# Fitting a minibinder to Plasmodium COQ10

How does a small protein cover a patch of aromatic rings when charged and polar groups lie among them? Burying oily surface pays, but any polar group that loses its water needs a new partner. That is our problem on the putative mitochondrial coenzyme Q-binding protein COQ10 homolog from Plasmodium.

Here is the target: MRIVLLTKITSTVSMNTYKTSFNRRFSSFQNKFIKNKEIIYRNNVDIVCKSHIFFCTILNVDGYKHFLPYVTDSKITEKAERHFKAILQIENILFKEKYNSIIKFNYPTTITVSSEDSKLFNHLITRWIIKEKQNCINVDFYINFRLKNIIYQNFMNLYIKELGKKILYAFIKESQGNNLKNMDDFFPNLIKK

And here is our first baseline, a three-helix binder of 63 residues: MMAEALREFIEFLQELVDNLSDEEIEEFFKPYQEESGDDKPFTREILEFMIAFLKEVLEEEEQ

Predicted starting complex, target first:
Amino acid sequence: MRIVLLTKITSTVSMNTYKTSFNRRFSSFQNKFIKNKEIIYRNNVDIVCKSHIFFCTILNVDGYKHFLPYVTDSKITEKAERHFKAILQIENILFKEKYNSIIKFNYPTTITVSSEDSKLFNHLITRWIIKEKQNCINVDFYINFRLKNIIYQNFMNLYIKELGKKILYAFIKESQGNNLKNMDDFFPNLIKK
Amino acid sequence: MMAEALREFIEFLQELVDNLSDEEIEEFFKPYQEESGDDKPFTREILEFMIAFLKEVLEEEEQ
Repeated sequence: MRIVLLTKITSTVSMNTYKTSFNRRFSSFQNKFIKNKEIIYRNNVDIVCKSHIFFCTILNVDGYKHFLPYVTDSKITEKAERHFKAILQIENILFKEKYNSIIKFNYPTTITVSSEDSKLFNHLITRWIIKEKQNCINVDFYINFRLKNIIYQNFMNLYIKELGKKILYAFIKESQGNNLKNMDDFFPNLIKK
Repeated sequence: MMAEALREFIEFLQELVDNLSDEEIEEFFKPYQEESGDDKPFTREILEFMIAFLKEVLEEEEQ
């Protein structure tokens, strides 16, 4: 009976067989998600909110650790008239890394977040465009990034649609919750201007 | 392509979880971690985490 021999042979031959099968299957997925390709998510939604509320929700980086998936620390390190600088920490079983971000903005319509080369990212760019409408706002949300770890990059290409949805809806939920109690304290000069 | 190919890939990764020791899993993925300059080993827990994420993706594709 070959089944008993399969255990011994499977231990040695199955490692090489597993490696060959993995490379073939992973390569098949990579045909759709070209190696070293940027990971991109874009969505455009109408939400019931005021543009200044949603804008300030995005700028409240100190609050991110309370509601964004995988963000375990977040702190604004510099506030200026048209930009903030911040340090964020992403932590899950795959990563625990801090990175610097520059948040450039034009109140209350546009926010662009960028992070340059770090241990985690080759780059990360997030863009928000907010348009006031009669009874709602239109939000255009865009993320573009590339991870340094190739396994995680290809995995994230498969998962970005789910992650992008989770991030967008986390901001929507936060904008409609208790975020107002921190906004005047956080952006007193921005709102008054 | 996505649903069936993804299901087969998930089943393959689950075979690794079921048949390889912790040490064998880390050795299996070591070349990818080294190429990426990642100091953290690719553990059984990481593999199980990725399988869970891929199952979430599969669930969305089947709806």

Every structure and binding effect here is computed, not measured, and could be mistaken. Each variant is built on the baseline, meaning the best design so far.

## The helices and their polar contacts

We begin in binder helix 2, with phenylalanine in place of Tyr32 and alanine in place of Glu35. The tyrosine rests against target Phe22 and Ile151 and hydrogen-bonds to Asn23; the glutamate has no consistent partner. This variant's predicted grip is looser than before, so the baseline stays. No reliable complex emerges. The missing hydroxyl may matter, but we cannot separate the two edits.

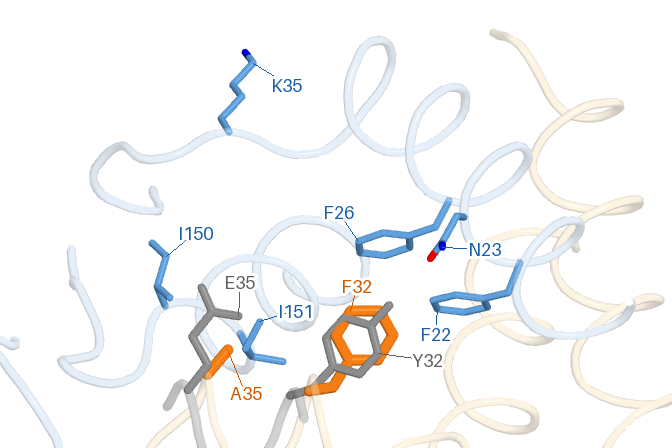
Phenylalanine in place of Tyr32 and alanine in place of Glu35 near target Phe22, Asn23 and Ile151, with old side chains gray, new ones orange and target residues blue. Dashes in these pictures mark polar contacts in a single prediction; the description keeps to bonds found in a majority of the models.

Now put aspartate in place of Glu8, a helix 1 residue that only grazes target Arg25. Predicted recognition of the target is far better, and this becomes the baseline. Asp8 lies against Arg25 and forms a salt bridge, so the shorter side chain probably positions its charge better. Binder Ala5, Leu6 and Tyr32 also gain contacts, although some hydrogen bonds elsewhere disappear.

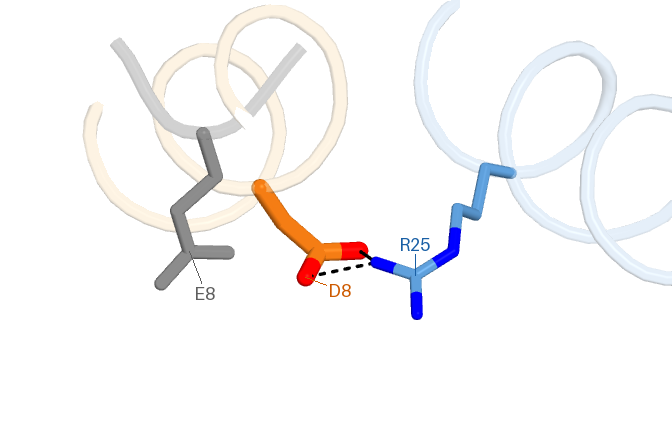
Aspartate in place of Glu8, beside target Arg25.

Next come leucine in place of Tyr32 and, in helix 3, tryptophan in place of Met50. The tyrosine now meets target Ile150 as well as its earlier partners, while the methionine touches Ile151, Tyr152 and Phe155. Versus the baseline, this variant is predicted to be the weaker binder. Trp50 reaches target Leu94 and Met156, but Leu32 keeps only Ile151, and the binder shifts. Either the lost ring and hydrogen bond or the added bulk could be responsible.

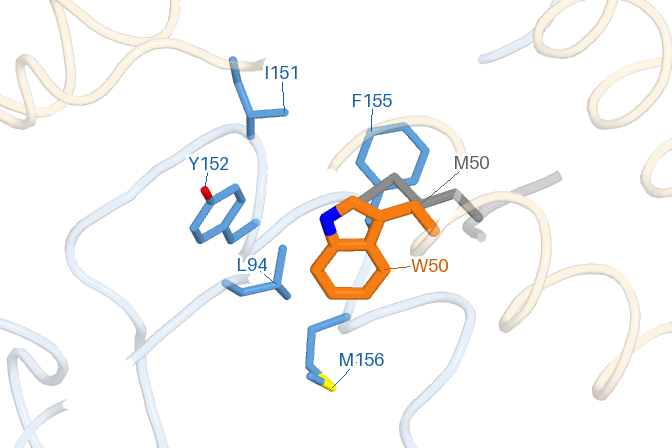
Tryptophan in place of Met50, among target Leu94, Ile151, Tyr152, Phe155 and Met156.

## Around target Asn149 and Ile93

What about isoleucine in place of Gln33, which hydrogen-bonds from helix 2 to target Asn149 and Tyr152? The computed result is a large loss in affinity. Ile33 merely brushes Asn149. A hydrocarbon side chain cannot replace the amide's hydrogen bonds, which is the likely cost.

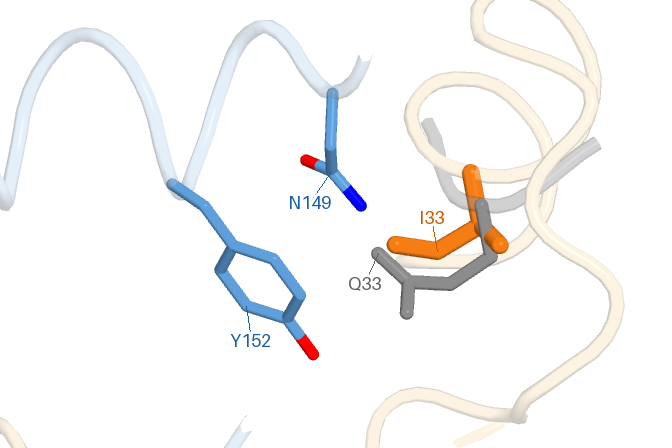
Isoleucine in place of Gln33, beside target Asn149 and Tyr152.

In the binder loop that follows, we try glutamate in place of Asp38, which lightly touches those same target residues. The modelled grip is far looser. Glu38 only skims them and Glu97, while binder Gln33 loses its hydrogen bonds. The longer acid seems to disturb its neighbor without contributing much itself.

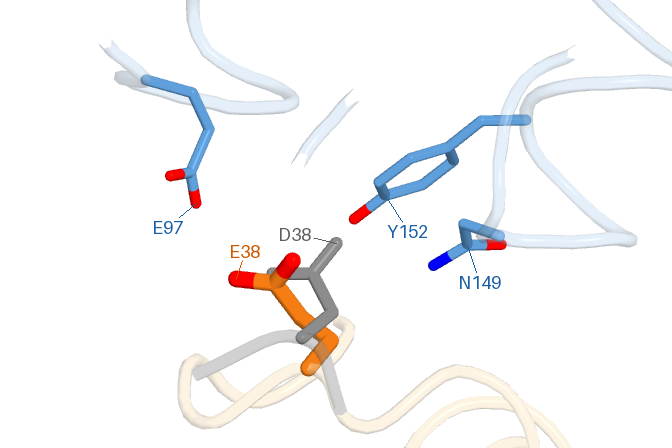
Glutamate in place of Asp38, near target Glu97, Asn149 and Tyr152.

On helix 3, take aspartate in place of Ile46 and glutamine in place of Phe49. Both original residues lean on target Ile93, with the isoleucine also meeting Leu94 and the phenylalanine Phe155. Recognition is predicted to be far poorer. The binder cannot be placed with confidence, plausibly because polar groups now face an oily patch.

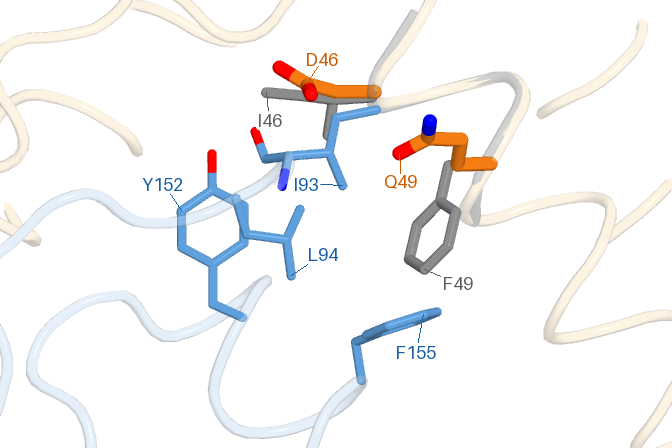
Aspartate in place of Ile46 and glutamine in place of Phe49, laid onto the baseline's pose near target Ile93, Leu94 and Phe155.

## The rings around target Phe22

Consider methionine in place of Phe9, whose ring reaches from helix 1 to target Phe22, Arg25, Phe26 and Phe29. Against the baseline, this is expected to be much the weaker binder. Methionine keeps all those neighbors, so its contacts alone don't explain the drop. Binder Leu13 does lose touch with target Phe22, and a flexible chain may fill this space less well than a flat ring.

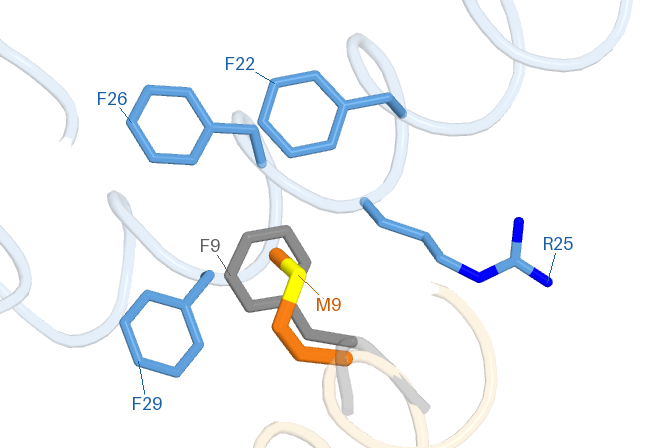
Methionine in place of Phe9, among target Phe22, Arg25, Phe26 and Phe29.

Now pair methionine in place of Phe9 with glycine in place of Lys40, a loop residue that hydrogen-bonds to the target backbone at Asn92 and Ile93. The prediction is a large loss in affinity. Met9 retains only Arg25 and Phe29, and Gly40 makes no lasting contact. Since methionine alone is already costly, the glycine's share is unclear.

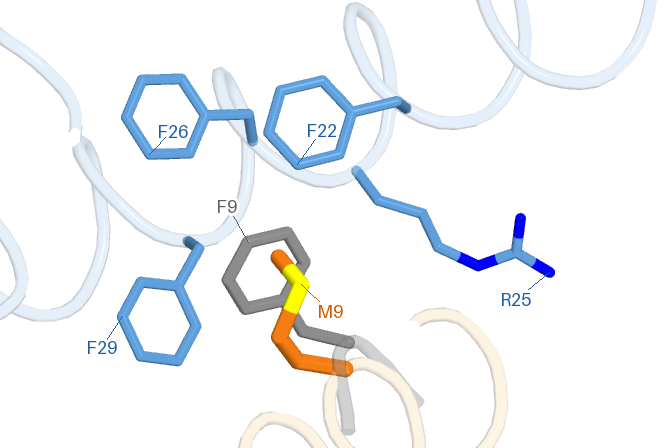
Methionine in place of Phe9 in the paired variant, with target Phe22, Arg25, Phe26 and Phe29.

Suppose we put tyrosine in place of Phe12 and tryptophan in place of Tyr32. Phe12 covers target Tyr18, Ser21, Phe22 and Arg25, while Tyr32 spans Phe22, Asn23, Ile150 and Ile151. The predicted grip is much looser. Tyr12 adds a hydrogen bond to the backbone of Tyr18, and Trp32 reaches target Phe155 but gives up Ile150 and the Asn23 bond. Helix 1 also sheds contacts, suggesting that the larger side chains unsettle the fit.

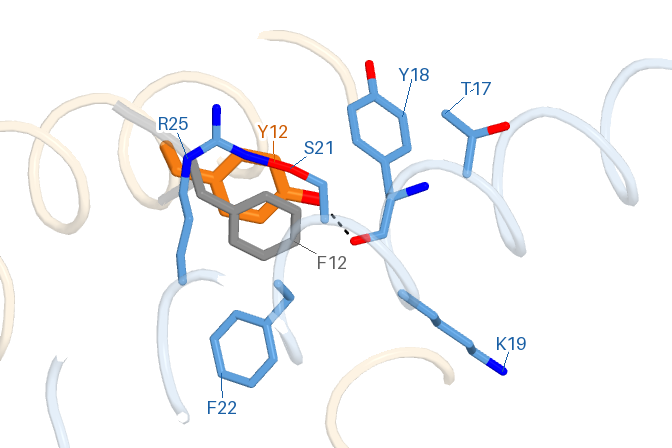
Tyrosine in place of Phe12, near target Tyr18, Ser21, Phe22 and Arg25.

Tryptophan in place of Tyr32 returns, now with valine in place of Phe53, which lies against target Phe155, Leu158 and Tyr159. Modelled recognition is far poorer. Trp32 again lacks the Asn23 bond, and Val53 no longer reaches Leu158. Tyrosine looks well suited to position 32, though it is never edited alone.

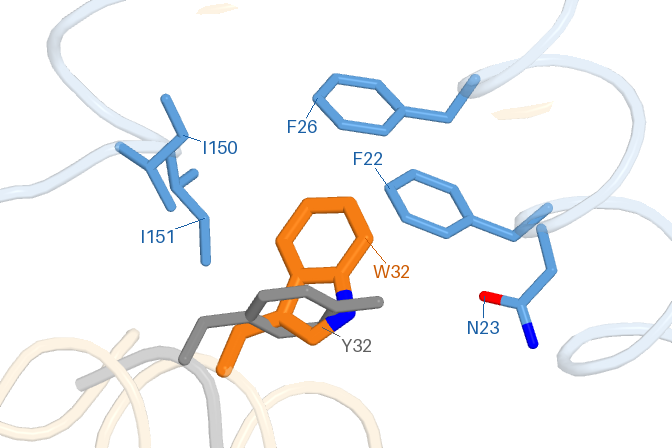
Tryptophan in place of Tyr32, near target Phe22, Asn23, Ile150 and Ile151.

## The loop facing target Glu97

Our baseline still carries just one edit, Asp8. We add leucine in place of Asp38 and glutamine in place of Lys40. Recall that Asp38 grazes target Asn149 and Tyr152, while Lys40 bonds to the backbone of Asn92 and Ile93. This variant is predicted to be the stronger binder, and both edits join the baseline.

Leu38 settles against target Glu97, Asn149 and Tyr152, and Gln40 hydrogen-bonds to Glu97 and the backbone of Lys96. Compare the earlier glutamate at position 38: beside an acidic target residue, an uncharged side chain may fit more comfortably. Still, the credit belongs to the pair.

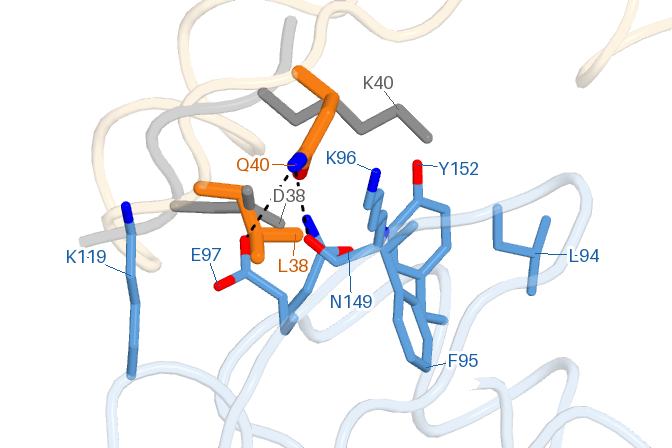
Leucine in place of Asp38 and glutamine in place of Lys40, near target Lys96, Glu97, Asn149 and Tyr152.

## The surfaces at target Tyr18 and Phe155

From here, we try glutamine in place of Asp8 and leucine in place of Phe28. The aspartate pairs with target Arg25, and the helix 2 ring contacts Met15, Tyr18, Lys19 and Phe22. The calculation gives a large loss in affinity, with no dependable structure to inspect. Removing the charge, shrinking the ring, or both could account for it.

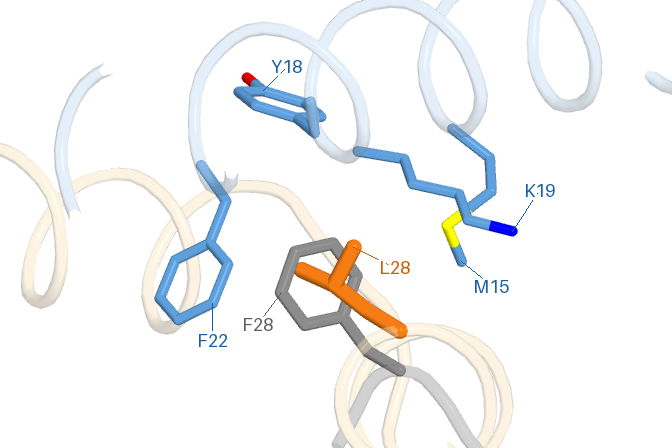
Leucine in place of Phe28, near target Met15, Tyr18, Lys19 and Phe22.

Another variant has aspartate in place of that same Phe28, plus lysine in place of Met50, the neighbor of target Ile151, Tyr152 and Phe155. Its predicted grip is far looser, and its placement is uncertain. Both edits bring charge to largely nonpolar surfaces, where shedding water is probably expensive.

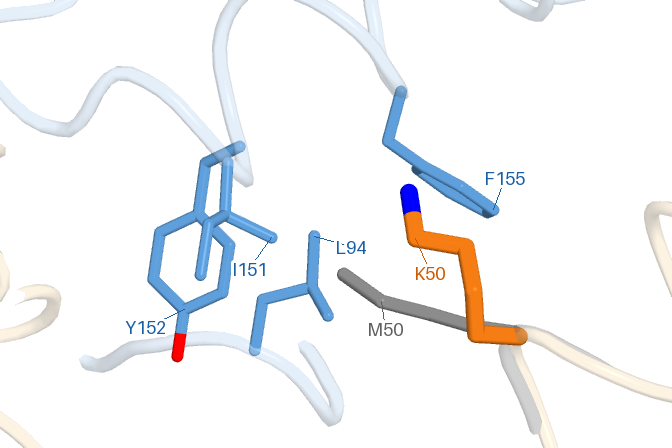
Lysine in place of Met50, laid onto the baseline's pose near target Leu94, Ile151, Tyr152 and Phe155.

Now take alanine in place of Phe49 and glutamine in place of Met50. Together, the original residues cover target Ile93, Ile151, Tyr152 and Phe155. Computed recognition is far poorer. We get no trustworthy arrangement, but neither edit adds charge, so losing hydrophobic surface here may be damaging enough.

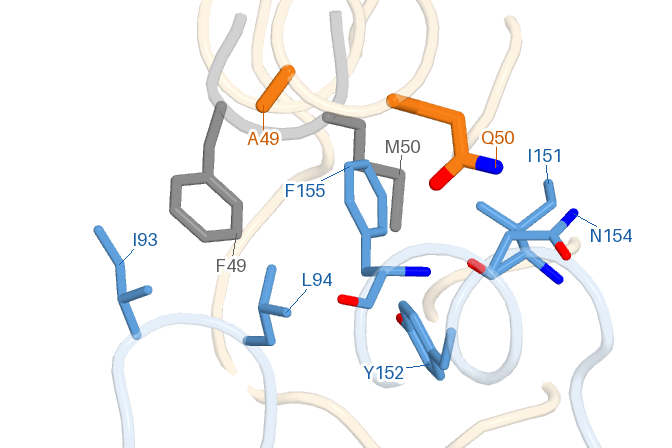
Alanine in place of Phe49 and glutamine in place of Met50, near target Ile93, Ile151, Tyr152 and Phe155.

What happens with phenylalanine in place of Leu16 and leucine in place of Phe42? Leu16, in helix 1, touches target Tyr18; Phe42, in the loop, touches Ile151 and Tyr152. Versus the baseline, this is predicted to be a much weaker binder. No convincing complex is found. Since the overall composition is unchanged, where each shape sits appears to matter.

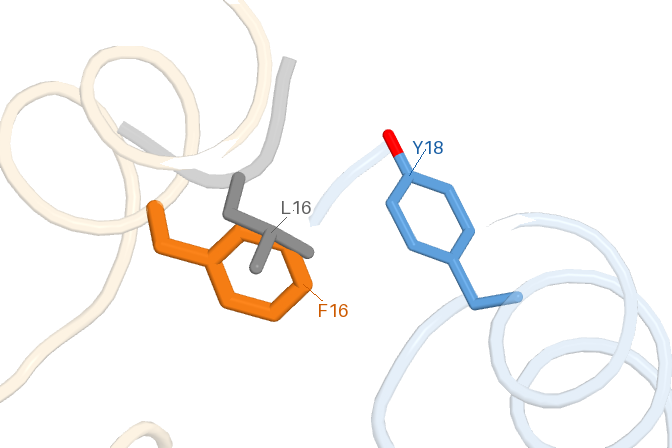
Phenylalanine in place of Leu16, beside target Tyr18.

Then we have leucine in place of Phe9 and valine in place of Phe49. The first ring nestles among target Phe22, Arg25, Phe26 and Phe29, and the second against Ile93 and Phe155. Predicted affinity falls steeply, and the binding geometry is unresolved. Both replacements are oily, so the likely deficit is size or aromatic shape, echoing methionine at position 9.

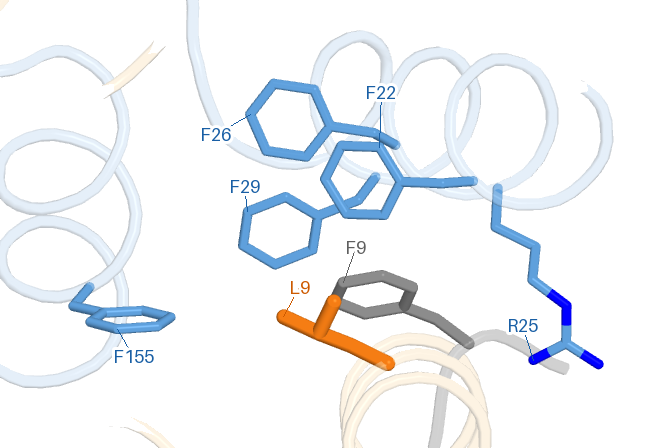
Leucine in place of Phe9, near target Phe22, Arg25, Phe26 and Phe29.

## The edges of binder helix 1

Here we put lysine in place of Met2 and serine in place of Glu15. The methionine touches target Phe33, and the glutamate rests on Tyr18. The predicted grip is tighter than before, and both edits are kept. Lys2 contacts target Lys32 as well as Phe33, while Ser15 hardly reaches Tyr18. Elsewhere, binder Leu54 gains target Phe29, and binder Glu24 loses target Met15. These small changes do not clearly explain the gain.

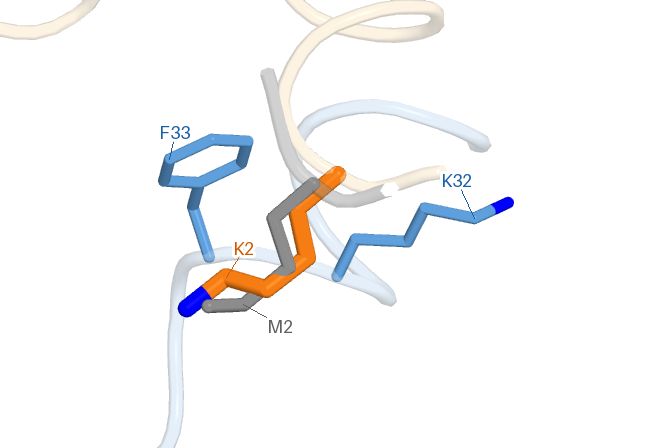
Lysine in place of Met2, beside target Lys32 and Phe33.

## The whole interface

That variant is the best overall, and is predicted to bind far better than the starting design. It carries Lys2, Asp8, Ser15, Leu38 and Gln40.

Its sequence is: MKAEALRDFIEFLQSLVDNLSDEEIEEFFKPYQEESGLDQPFTREILEFMIAFLKEVLEEEEQ

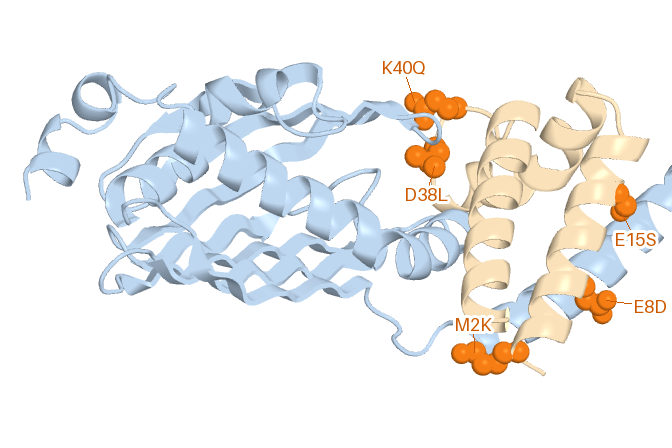
The final complex, with the target pale blue, the binder pale orange and side chains that differ from the start as orange spheres.

So what does this target want? The predictions favor an aromatic, closely fitted center. Binder Phe9, Phe12, Phe28 and Tyr32 surround target Phe22, while binder Phe42, Ile46, Phe49, Met50 and Phe53 cover the patch around target Ile93, Ile151 and Phe155. The case for a ring is clearest at position 9; elsewhere it rests on paired edits.

Around that center, they favor well-placed polar groups: aspartate at binder position 8 for target Arg25, glutamine at 33 for Asn149 and Tyr152, and probably the tyrosine hydroxyl at 32 for Asn23. In the binder's loop, Leu38 and Gln40 are favored together, as are Lys2 and Ser15 on helix 1.

The predictions argue against putting charged or polar side chains at the oily positions, shrinking or enlarging the central rings, and using glutamate at 38. Above all, they favor keeping the center's shape and Gln33's hydrogen bonds while adjusting the edges.